The target is the tail terminator protein: MKPPDLHTLVAHHLAELLGVPVVSTRPEGETAPSKFVRIISTGGAGRYGRVFQGIQLTISSYAGSAATARDLAMQVDEAMNGLPVSPLPVSKVTGNTPSDDPDPQTDQARYSATYQLTTLIS

The starting binder is a nanobody (VHH) of 123 residues: QVQLQESGGGLVQAGGSLRLSCAASGQTFSIKDMGWFRQAPGKEREFVALISWELGTTYYADSVQGRFTISRDNAETTVYLQMNSLKPEDTAVYYCAASDAYLGKDPGYIDYWGQGTQVTVSS

Predicted structure:
Amino acid sequence: MKPPDLHTLVAHHLAELLGVPVVSTRPEGETAPSKFVRIISTGGAGRYGRVFQGIQLTISSYAGSAATARDLAMQVDEAMNGLPVSPLPVSKVTGNTPSDDPDPQTDQARYSATYQLTTLIS
Amino acid sequence: QVQLQESGGGLVQAGGSLRLSCAASGQTFSIKDMGWFRQAPGKEREFVALISWELGTTYYADSVQGRFTISRDNAETTVYLQMNSLKPEDTAVYYCAASDAYLGKDPGYIDYWGQGTQVTVSS
Repeated sequence: MKPPDLHTLVAHHLAELLGVPVVSTRPEGETAPSKFVRIISTGGAGRYGRVFQGIQLTISSYAGSAATARDLAMQVDEAMNGLPVSPLPVSKVTGNTPSDDPDPQTDQARYSATYQLTTLIS
Repeated sequence: QVQLQESGGGLVQAGGSLRLSCAASGQTFSIKDMGWFRQAPGKEREFVALISWELGTTYYADSVQGRFTISRDNAETTVYLQMNSLKPEDTAVYYCAASDAYLGKDPGYIDYWGQGTQVTVSS
């Protein structure tokens, strides 16, 4: 089995740490959770040097209200900025402050931020 | 859509073993986590075990830790629950569960359920 990529490692880490579902595709239907985190890989610097790789993740925090979505997004932000001291192979994280970003298709309350992660290739 | 089919349930004496299987079919490429829940008569459905598909990380309810082992077969999108040292309180309908989300150790949302398979442990 191939080693998981950083997107997968971060998604699993957030789900375990925050206790909410972490998805790539927005859940739909009557049973869909109102509180969840969505992660999309949106690029990054790519490989540089022999030991580093940069990736970019856009992370959206959904909840039943804007206030609750902001609270979740701040928990995500704390978790993301803690990655360099976590067991995950992330040496550096930079990102913007989570901002109010209602889902344009559903009007669901959502806060979003984009993070640039540098990983050690070992 | 994903369909889940359980098998391997039955009647067993206390202290015995059973192995449950759950095969997933349909659009299985989206599955991130798979596992098992159970429901005894008059009780709410409860978590038993979960495996992260890509990572292989396993999680167990405290009541089954050390006795049950969840495993997977990636080639056929199948999970197994090996149940050893069975007790009468393990009697329940066991449901296969799968999610398109990463759930971690506290699975609060399941996208797909199987129909259930009865496990009965006699004393």

The site on the target combines a helical face (H7, T8, L9, A11, H12, A15, E16) with loop residues (M1, P4, V20 to V23, P27, T31, P33). At the start, the binder's CDR2 loop lies mainly against the helix, while its CDR3 reaches both the helix and the loops. Numbering is sequential along each chain and follows no antibody scheme. All structures and outcomes here are predictions from a structural model, unverified by experiment.

Each trial mutates the reference, meaning the best binder so far, and is compared with it.

Trial 1. Does binding survive W53->E/Y109->I intact?

Prediction: No, it weakens. In the reference, W53 in CDR2 has no stable contact with the target, while Y109 in CDR3 rests against target P33. The variant cannot be placed reliably, so its contacts are unknown. Aromatic rings pack well against proline, which may make the tyrosine costly to lose, but either mutation could be responsible.

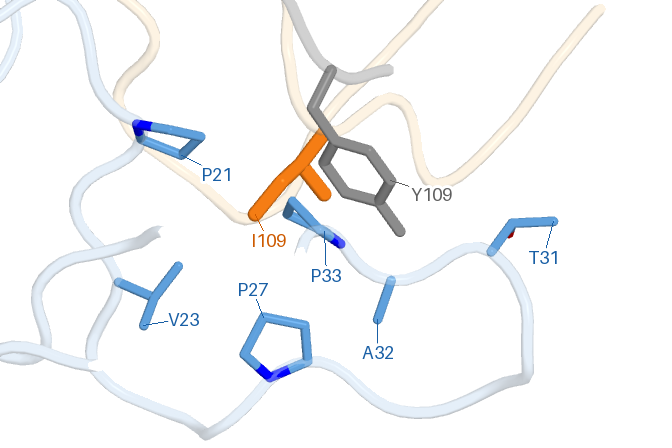
Y109->I is shown near target P21, P27 and P33, with the old side chain gray, the new one orange and target residues blue. These views use one predicted model apiece and draw its polar contacts as dashes; the text follows the consensus of the predictions, so the two can differ.

Trial 2. Can you tell me whether K105->S improves or worsens binding?

Prediction: Neither; it looks neutral. The CDR3 lysine lies against target E16, and the serine forms a hydrogen bond to the same glutamate. One interaction seems to replace the other, suggesting that a positive charge is not essential here. The reference keeps K105.

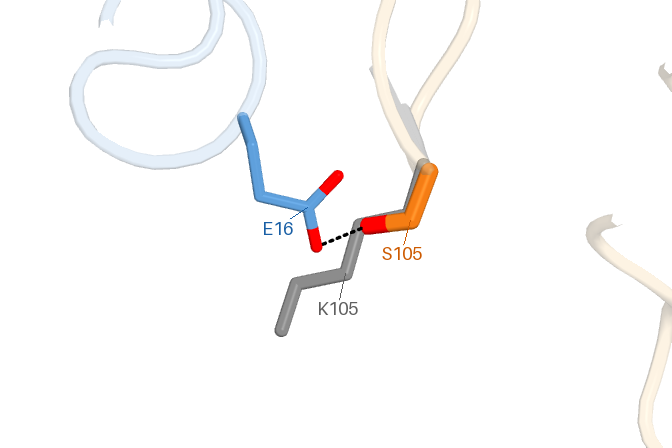
K105->S is shown beside target E16.

Trial 3. Is it true, as my colleague thinks, that S52->T/L103->F binds more poorly than the reference?

Prediction: Yes, far more poorly. Beforehand, S52 in CDR2 only grazes target H12, and L103 in CDR3 grazes target A15 and P21. Afterwards, no dependable binding arrangement emerges. Both mutations add bulk close to the target, so crowding is plausible, though their effects cannot be separated.

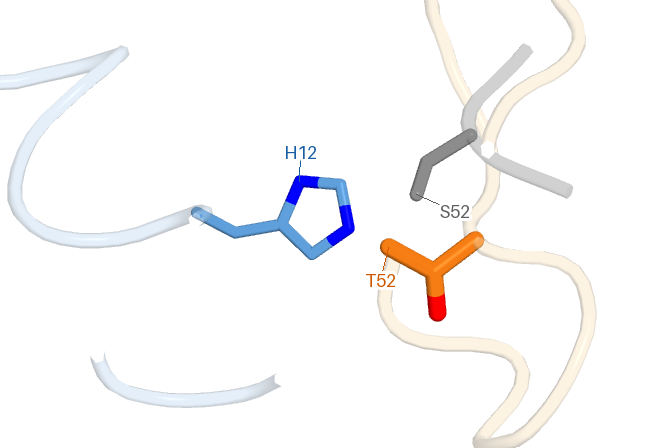
S52->T is shown beside target H12.

Trial 4. Could you describe briefly how Y109->P fares against the reference?

Prediction: It fares far worse. The CDR3 tyrosine that meets target P33 is gone, and the binder's position becomes uncertain. Proline has much less reach and also restricts the backbone, so it may distort the loop as well as remove a contact.

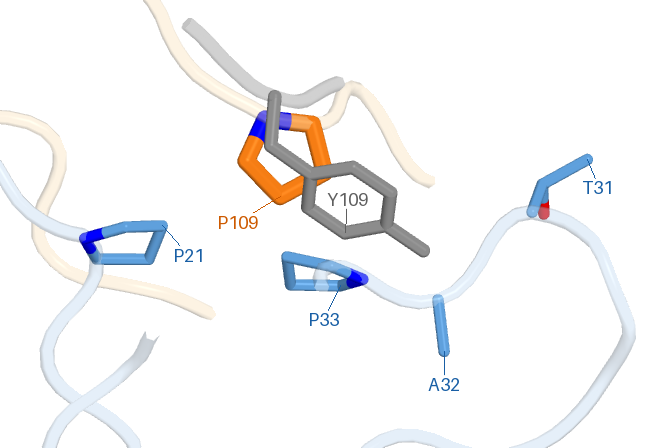
Y109->P is shown with target P21, T31, A32 and P33.

Trial 5. Up, down, or flat: binding after S52->G?

Prediction: Down. The CDR2 serine only brushes target H12, yet with glycine the model finds no convincing complex. So faint a contact hardly explains the loss. Glycine's extra flexibility may loosen the loop that faces the helix.

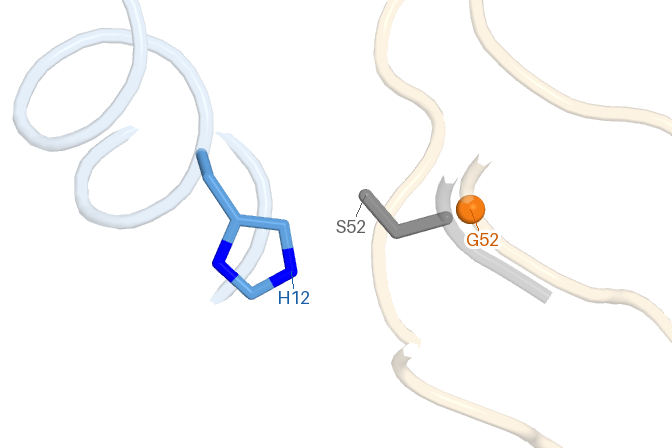
S52->G is shown beside target H12.

Trial 6. Does binding survive Y59->D intact?

Prediction: No, it weakens greatly. Y59 in CDR2 hydrogen-bonds to target H12 and E16 and also leans on E16. The aspartate variant has no trustworthy placement. Aspartate is probably too short to make the same bonds, and its negative charge may repel the target's glutamate.

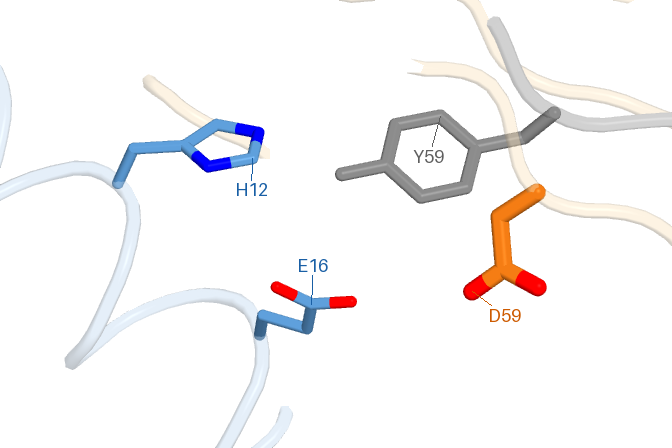
Y59->D is shown with target H12 and E16.

Trial 7. Can you tell me whether L55->I/D106->N improves or worsens binding?

Prediction: It improves it, and both mutations enter the reference. In CDR2, L55 sits against target P4, T8, L9 and H12, and isoleucine keeps all but L9. Binder E54 also stops packing against target T8. In CDR3, D106 has no lasting contact, whereas asparagine just reaches target G19.

These contacts do not explain the gain. Isoleucine may fit the helix differently, or removing a negative charge may help, but neither mutation is tested alone.

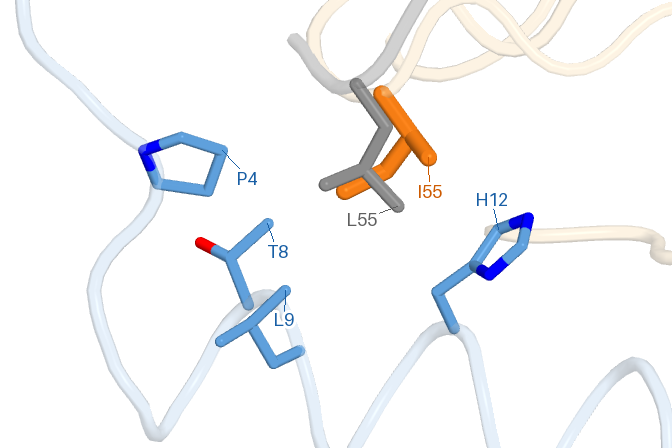
L55->I is shown with target P4, T8, L9 and H12.

Trial 8. Is it true, as my colleague thinks, that D111->N binds more poorly than the reference?

Prediction: No, it is expected to bind more strongly, and N111 is carried forward. Neither side chain at this CDR3 position holds a contact with the target, although binder E54 regains its packing against target T8. Swapping a carboxylate for a similarly sized amide may act indirectly, through overall charge or loop shape.

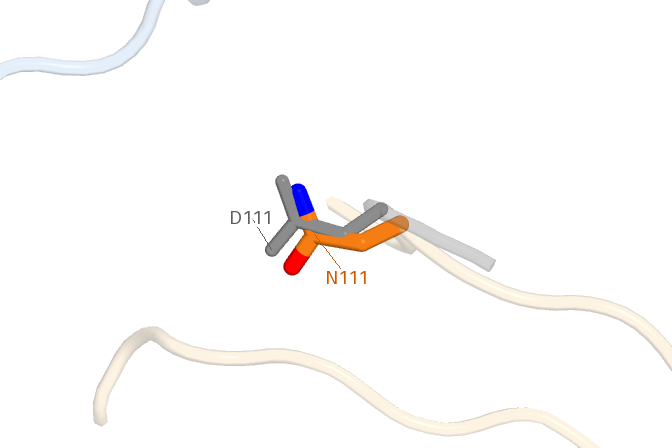
D111->N is shown with no target residue close enough to draw.

Trial 9. How does I31->T fare against the reference?

Prediction: It fares about equally, and I31 stays. This CDR1 position makes no consistent contact with the target as either isoleucine or threonine, which probably explains why a smaller, more polar side chain matters little.

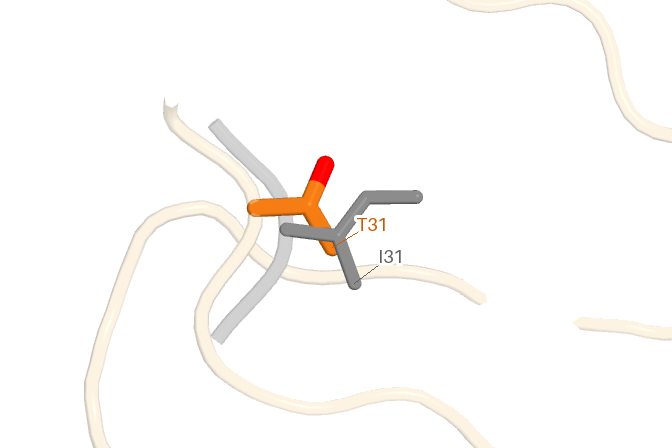
I31->T is shown with no target residue within drawing range.

Trial 10. Up, down, or flat: binding after Y102->F/N106->T?

Prediction: Flat. Y102 in CDR3 nestles against target T8, A11, H12 and V22, and its backbone hydrogen-bonds to the backbone of V22. Phenylalanine keeps that bond and the helix contacts but gives up the packing against V22. Further along CDR3, threonine at 106 replaces a faint touch on target G19 with a hydrogen bond to its backbone. The changes may both be small or may offset each other, and neither is kept.

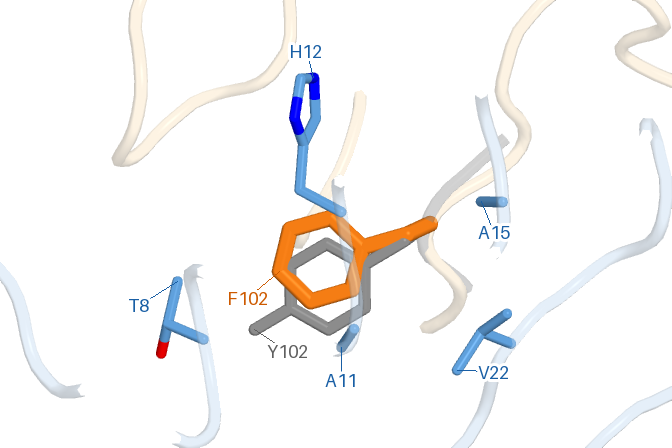
Y102->F is shown with target T8, A11, H12, A15 and V22.

Trial 11. Does binding survive T57->I intact?

Prediction: Yes, intact. Both residues at this CDR2 position lie against target H12. Both also branch at the beta carbon, so shape may count for more here than threonine's hydroxyl. The reference retains T57.

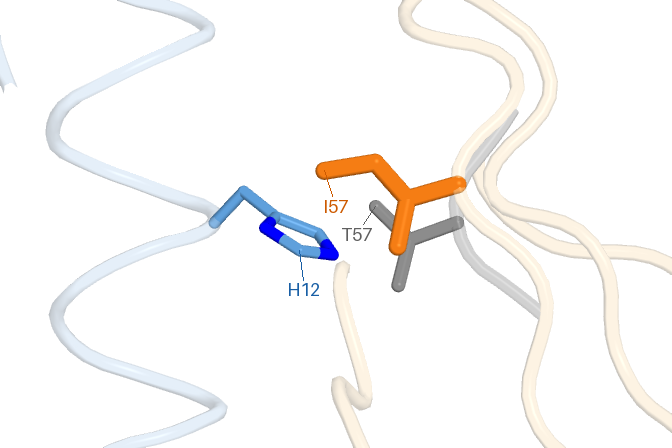
T57->I is shown beside target H12.

Trial 12. Can you tell me whether I55->L/L103->F improves or worsens binding?

Prediction: It worsens it greatly. In the current reference, binder I55 contacts target P4, T8, H12 and now L9, while binder L103 rests on target P21. The variant cannot be positioned with confidence. Leucine at 55 is compatible with the starting complex, and L103->F also features in the large loss of trial 3. Suspicion therefore falls on a phenyl ring too bulky for the space beside P21, although no trial isolates it.

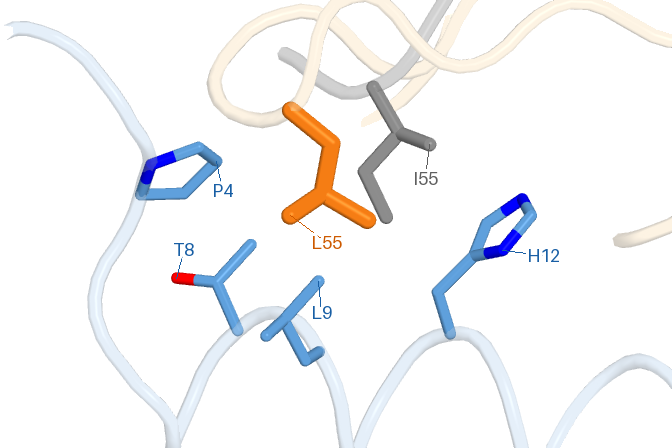
I55->L is shown with target P4, T8, L9 and H12.

Trial 13. My colleague thinks N106->D/Y109->L binds more poorly than the reference. Is that so?

Prediction: Yes, binding weakens. In the reference, Y109 in CDR3 spans target P21, P27 and P33, while leucine misses P27. Aspartate at binder position 106 sits more closely against target G19 than asparagine does, but restores a negative charge. Poorer coverage of the prolines, the added charge or both could account for the loss.

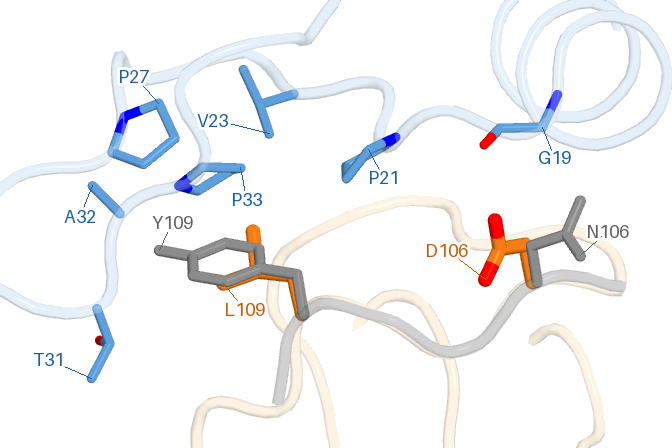
N106->D/Y109->L is shown with target residues including G19, P21, P27 and P33.

Trial 14. Could you describe briefly how I55->T fares against the reference?

Prediction: It fares worse. Threonine at this CDR2 position still meets target P4 and H12 but loses T8 and L9. It branches as isoleucine does, yet is smaller and more polar, which suggests that this patch prefers a fuller hydrophobic side chain.

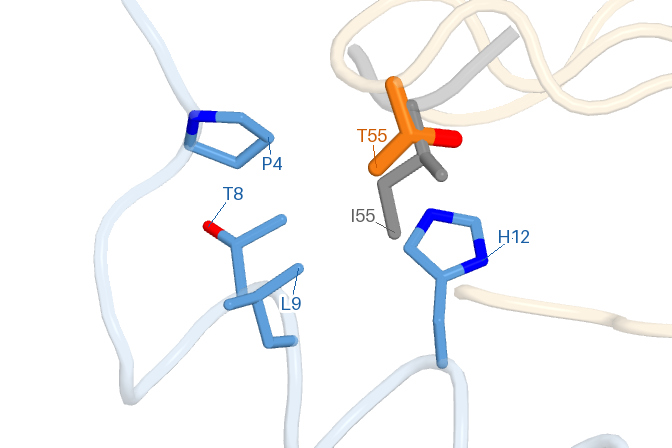
I55->T is shown with target P4, T8, L9 and H12.

Trial 15. Up, down, or flat: binding after Y102->F alone?

Prediction: Flat, and Y102 stays. As in trial 10, the CDR3 phenylalanine holds on to target T8, A11 and H12 and keeps the backbone bond to target V22, losing only the packing against that valine. The tyrosine hydroxyl thus appears dispensable. Comparing the two trials suggests that N106->T adds little as well.

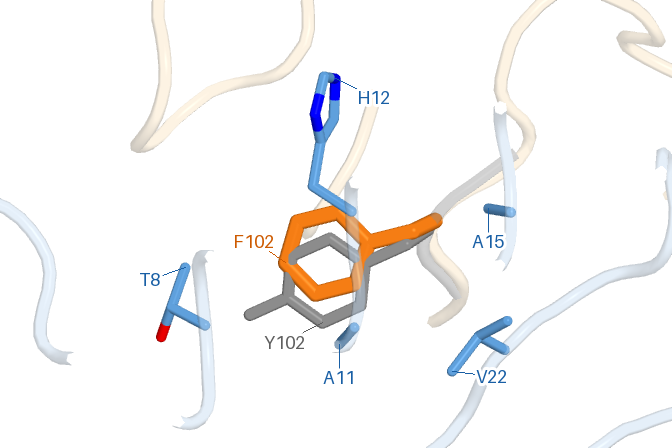
Y102->F is shown among target T8, A11, H12, A15 and V22.

Trial 16. Does binding survive G104->R intact?

Prediction: No, it weakens sharply. G104 in CDR3 skims target A15 and E16, and with arginine the model settles on no reliable complex. A salt bridge to E16 might seem attractive, but there may be no room for a long side chain, or the loop may need a backbone bend that glycine allows.

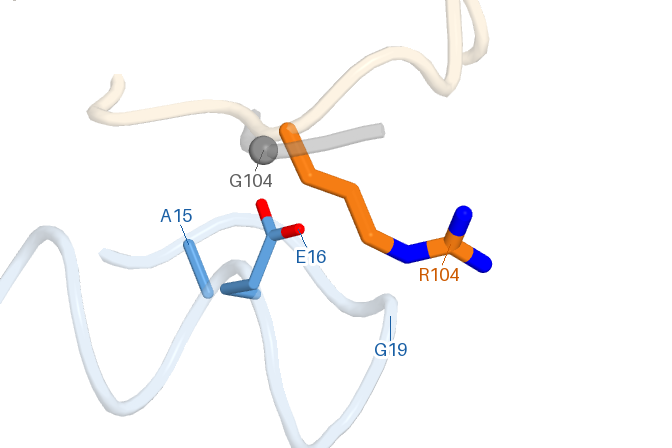
G104->R is shown with target A15, E16 and G19.

Trial 17. Can you tell me whether A101->G/G104->S improves or worsens binding?

Prediction: It worsens it greatly. A101 in CDR3 sits against target P21, whereas glycine only brushes target V22 and V23. Serine at binder position 104 loses the light contact with target A15 and E16. Over in CDR2, E54 loses both its hydrogen bond and its packing with target T8, hinting that the binder shifts more widely. The missing methyl at 101 and the added side chain at 104 may each contribute.

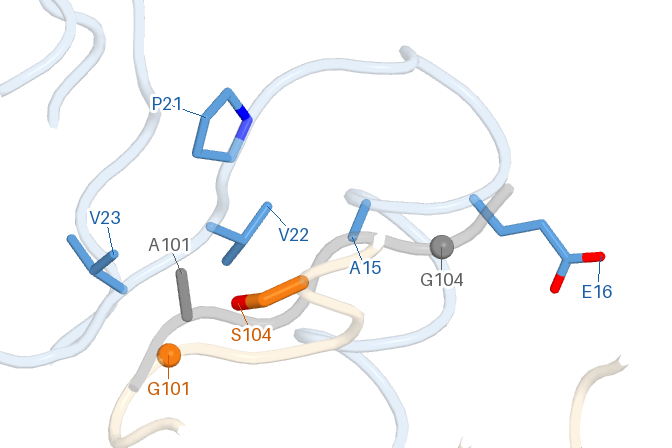
A101->G/G104->S is shown with target A15, E16, P21, V22 and V23.

Trial 18. My colleague thinks D33->A/G108->S binds more poorly than the reference. Is that so?

Prediction: No, its modelled binding is stronger, and both mutations are kept. Position 33 in CDR1 has no stable target contact before or after. In CDR3, serine at 108 gains a light touch on target P21 that glycine lacks. That is little to explain the improvement. Removing another negative charge or stiffening CDR3 could help, but the credit cannot be divided.

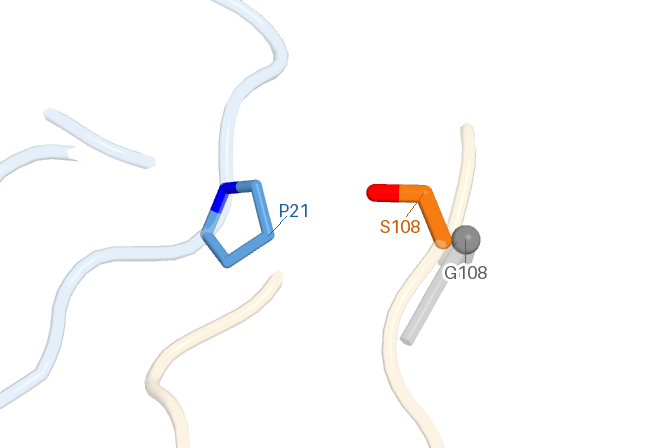
G108->S is shown beside target P21.

The best design overall carries D33->A/L55->I/D106->N/G108->S/D111->N: QVQLQESGGGLVQAGGSLRLSCAASGQTFSIKAMGWFRQAPGKEREFVALISWEIGTTYYADSVQGRFTISRDNAETTVYLQMNSLKPEDTAVYYCAASDAYLGKNPSYINYWGQGTQVTVSS

It is predicted to be far better than the starting binder, with moderate confidence in the modelled interface.

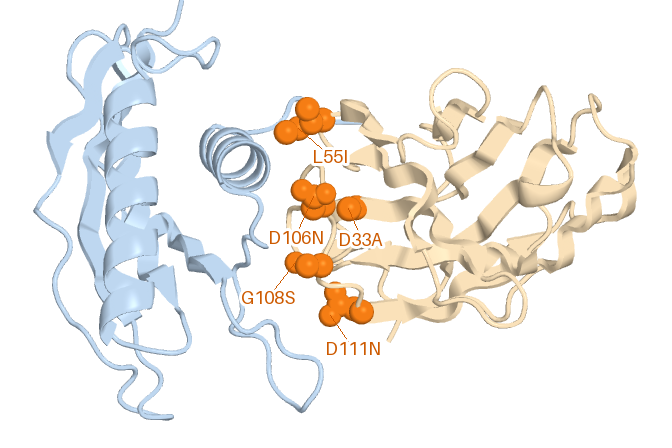
The whole final complex is shown with the target pale blue, the binder pale orange and the side chains that differ from the start as orange spheres.

On the target's helix, the predictions favor a substantial aliphatic side chain at binder position 55, where isoleucine finally covers target T8, L9 and H12, and a tyrosine at 59 to hydrogen-bond with target H12 and E16. Binder position 57 accepts threonine or isoleucine against H12. Binder E54 on target T8 and framework R72 on target M1 add packing, though neither is tested by mutation.

Toward the target's loops, the predictions favor tyrosine or phenylalanine at binder position 102, with the ring on the helix and the backbone bonded to target V22. They also favor keeping binder A101 and L103 against target P21, and binder Y109 across target P21, P27 and P33. Around the edge of the interface, neutral residues appear preferable at binder positions 33, 106 and 111. Every gain removes an aspartate, although only D111->N shows the benefit alone.

The predictions argue against aspartate at binder position 59, threonine at 55, proline at 109, glycine at 52 and arginine at 104, where the original glycine looks safest. With less certainty, because the mutations come in pairs, they also discourage phenylalanine at 103, glycine at 101, serine at 104 and aliphatic replacements for Y109.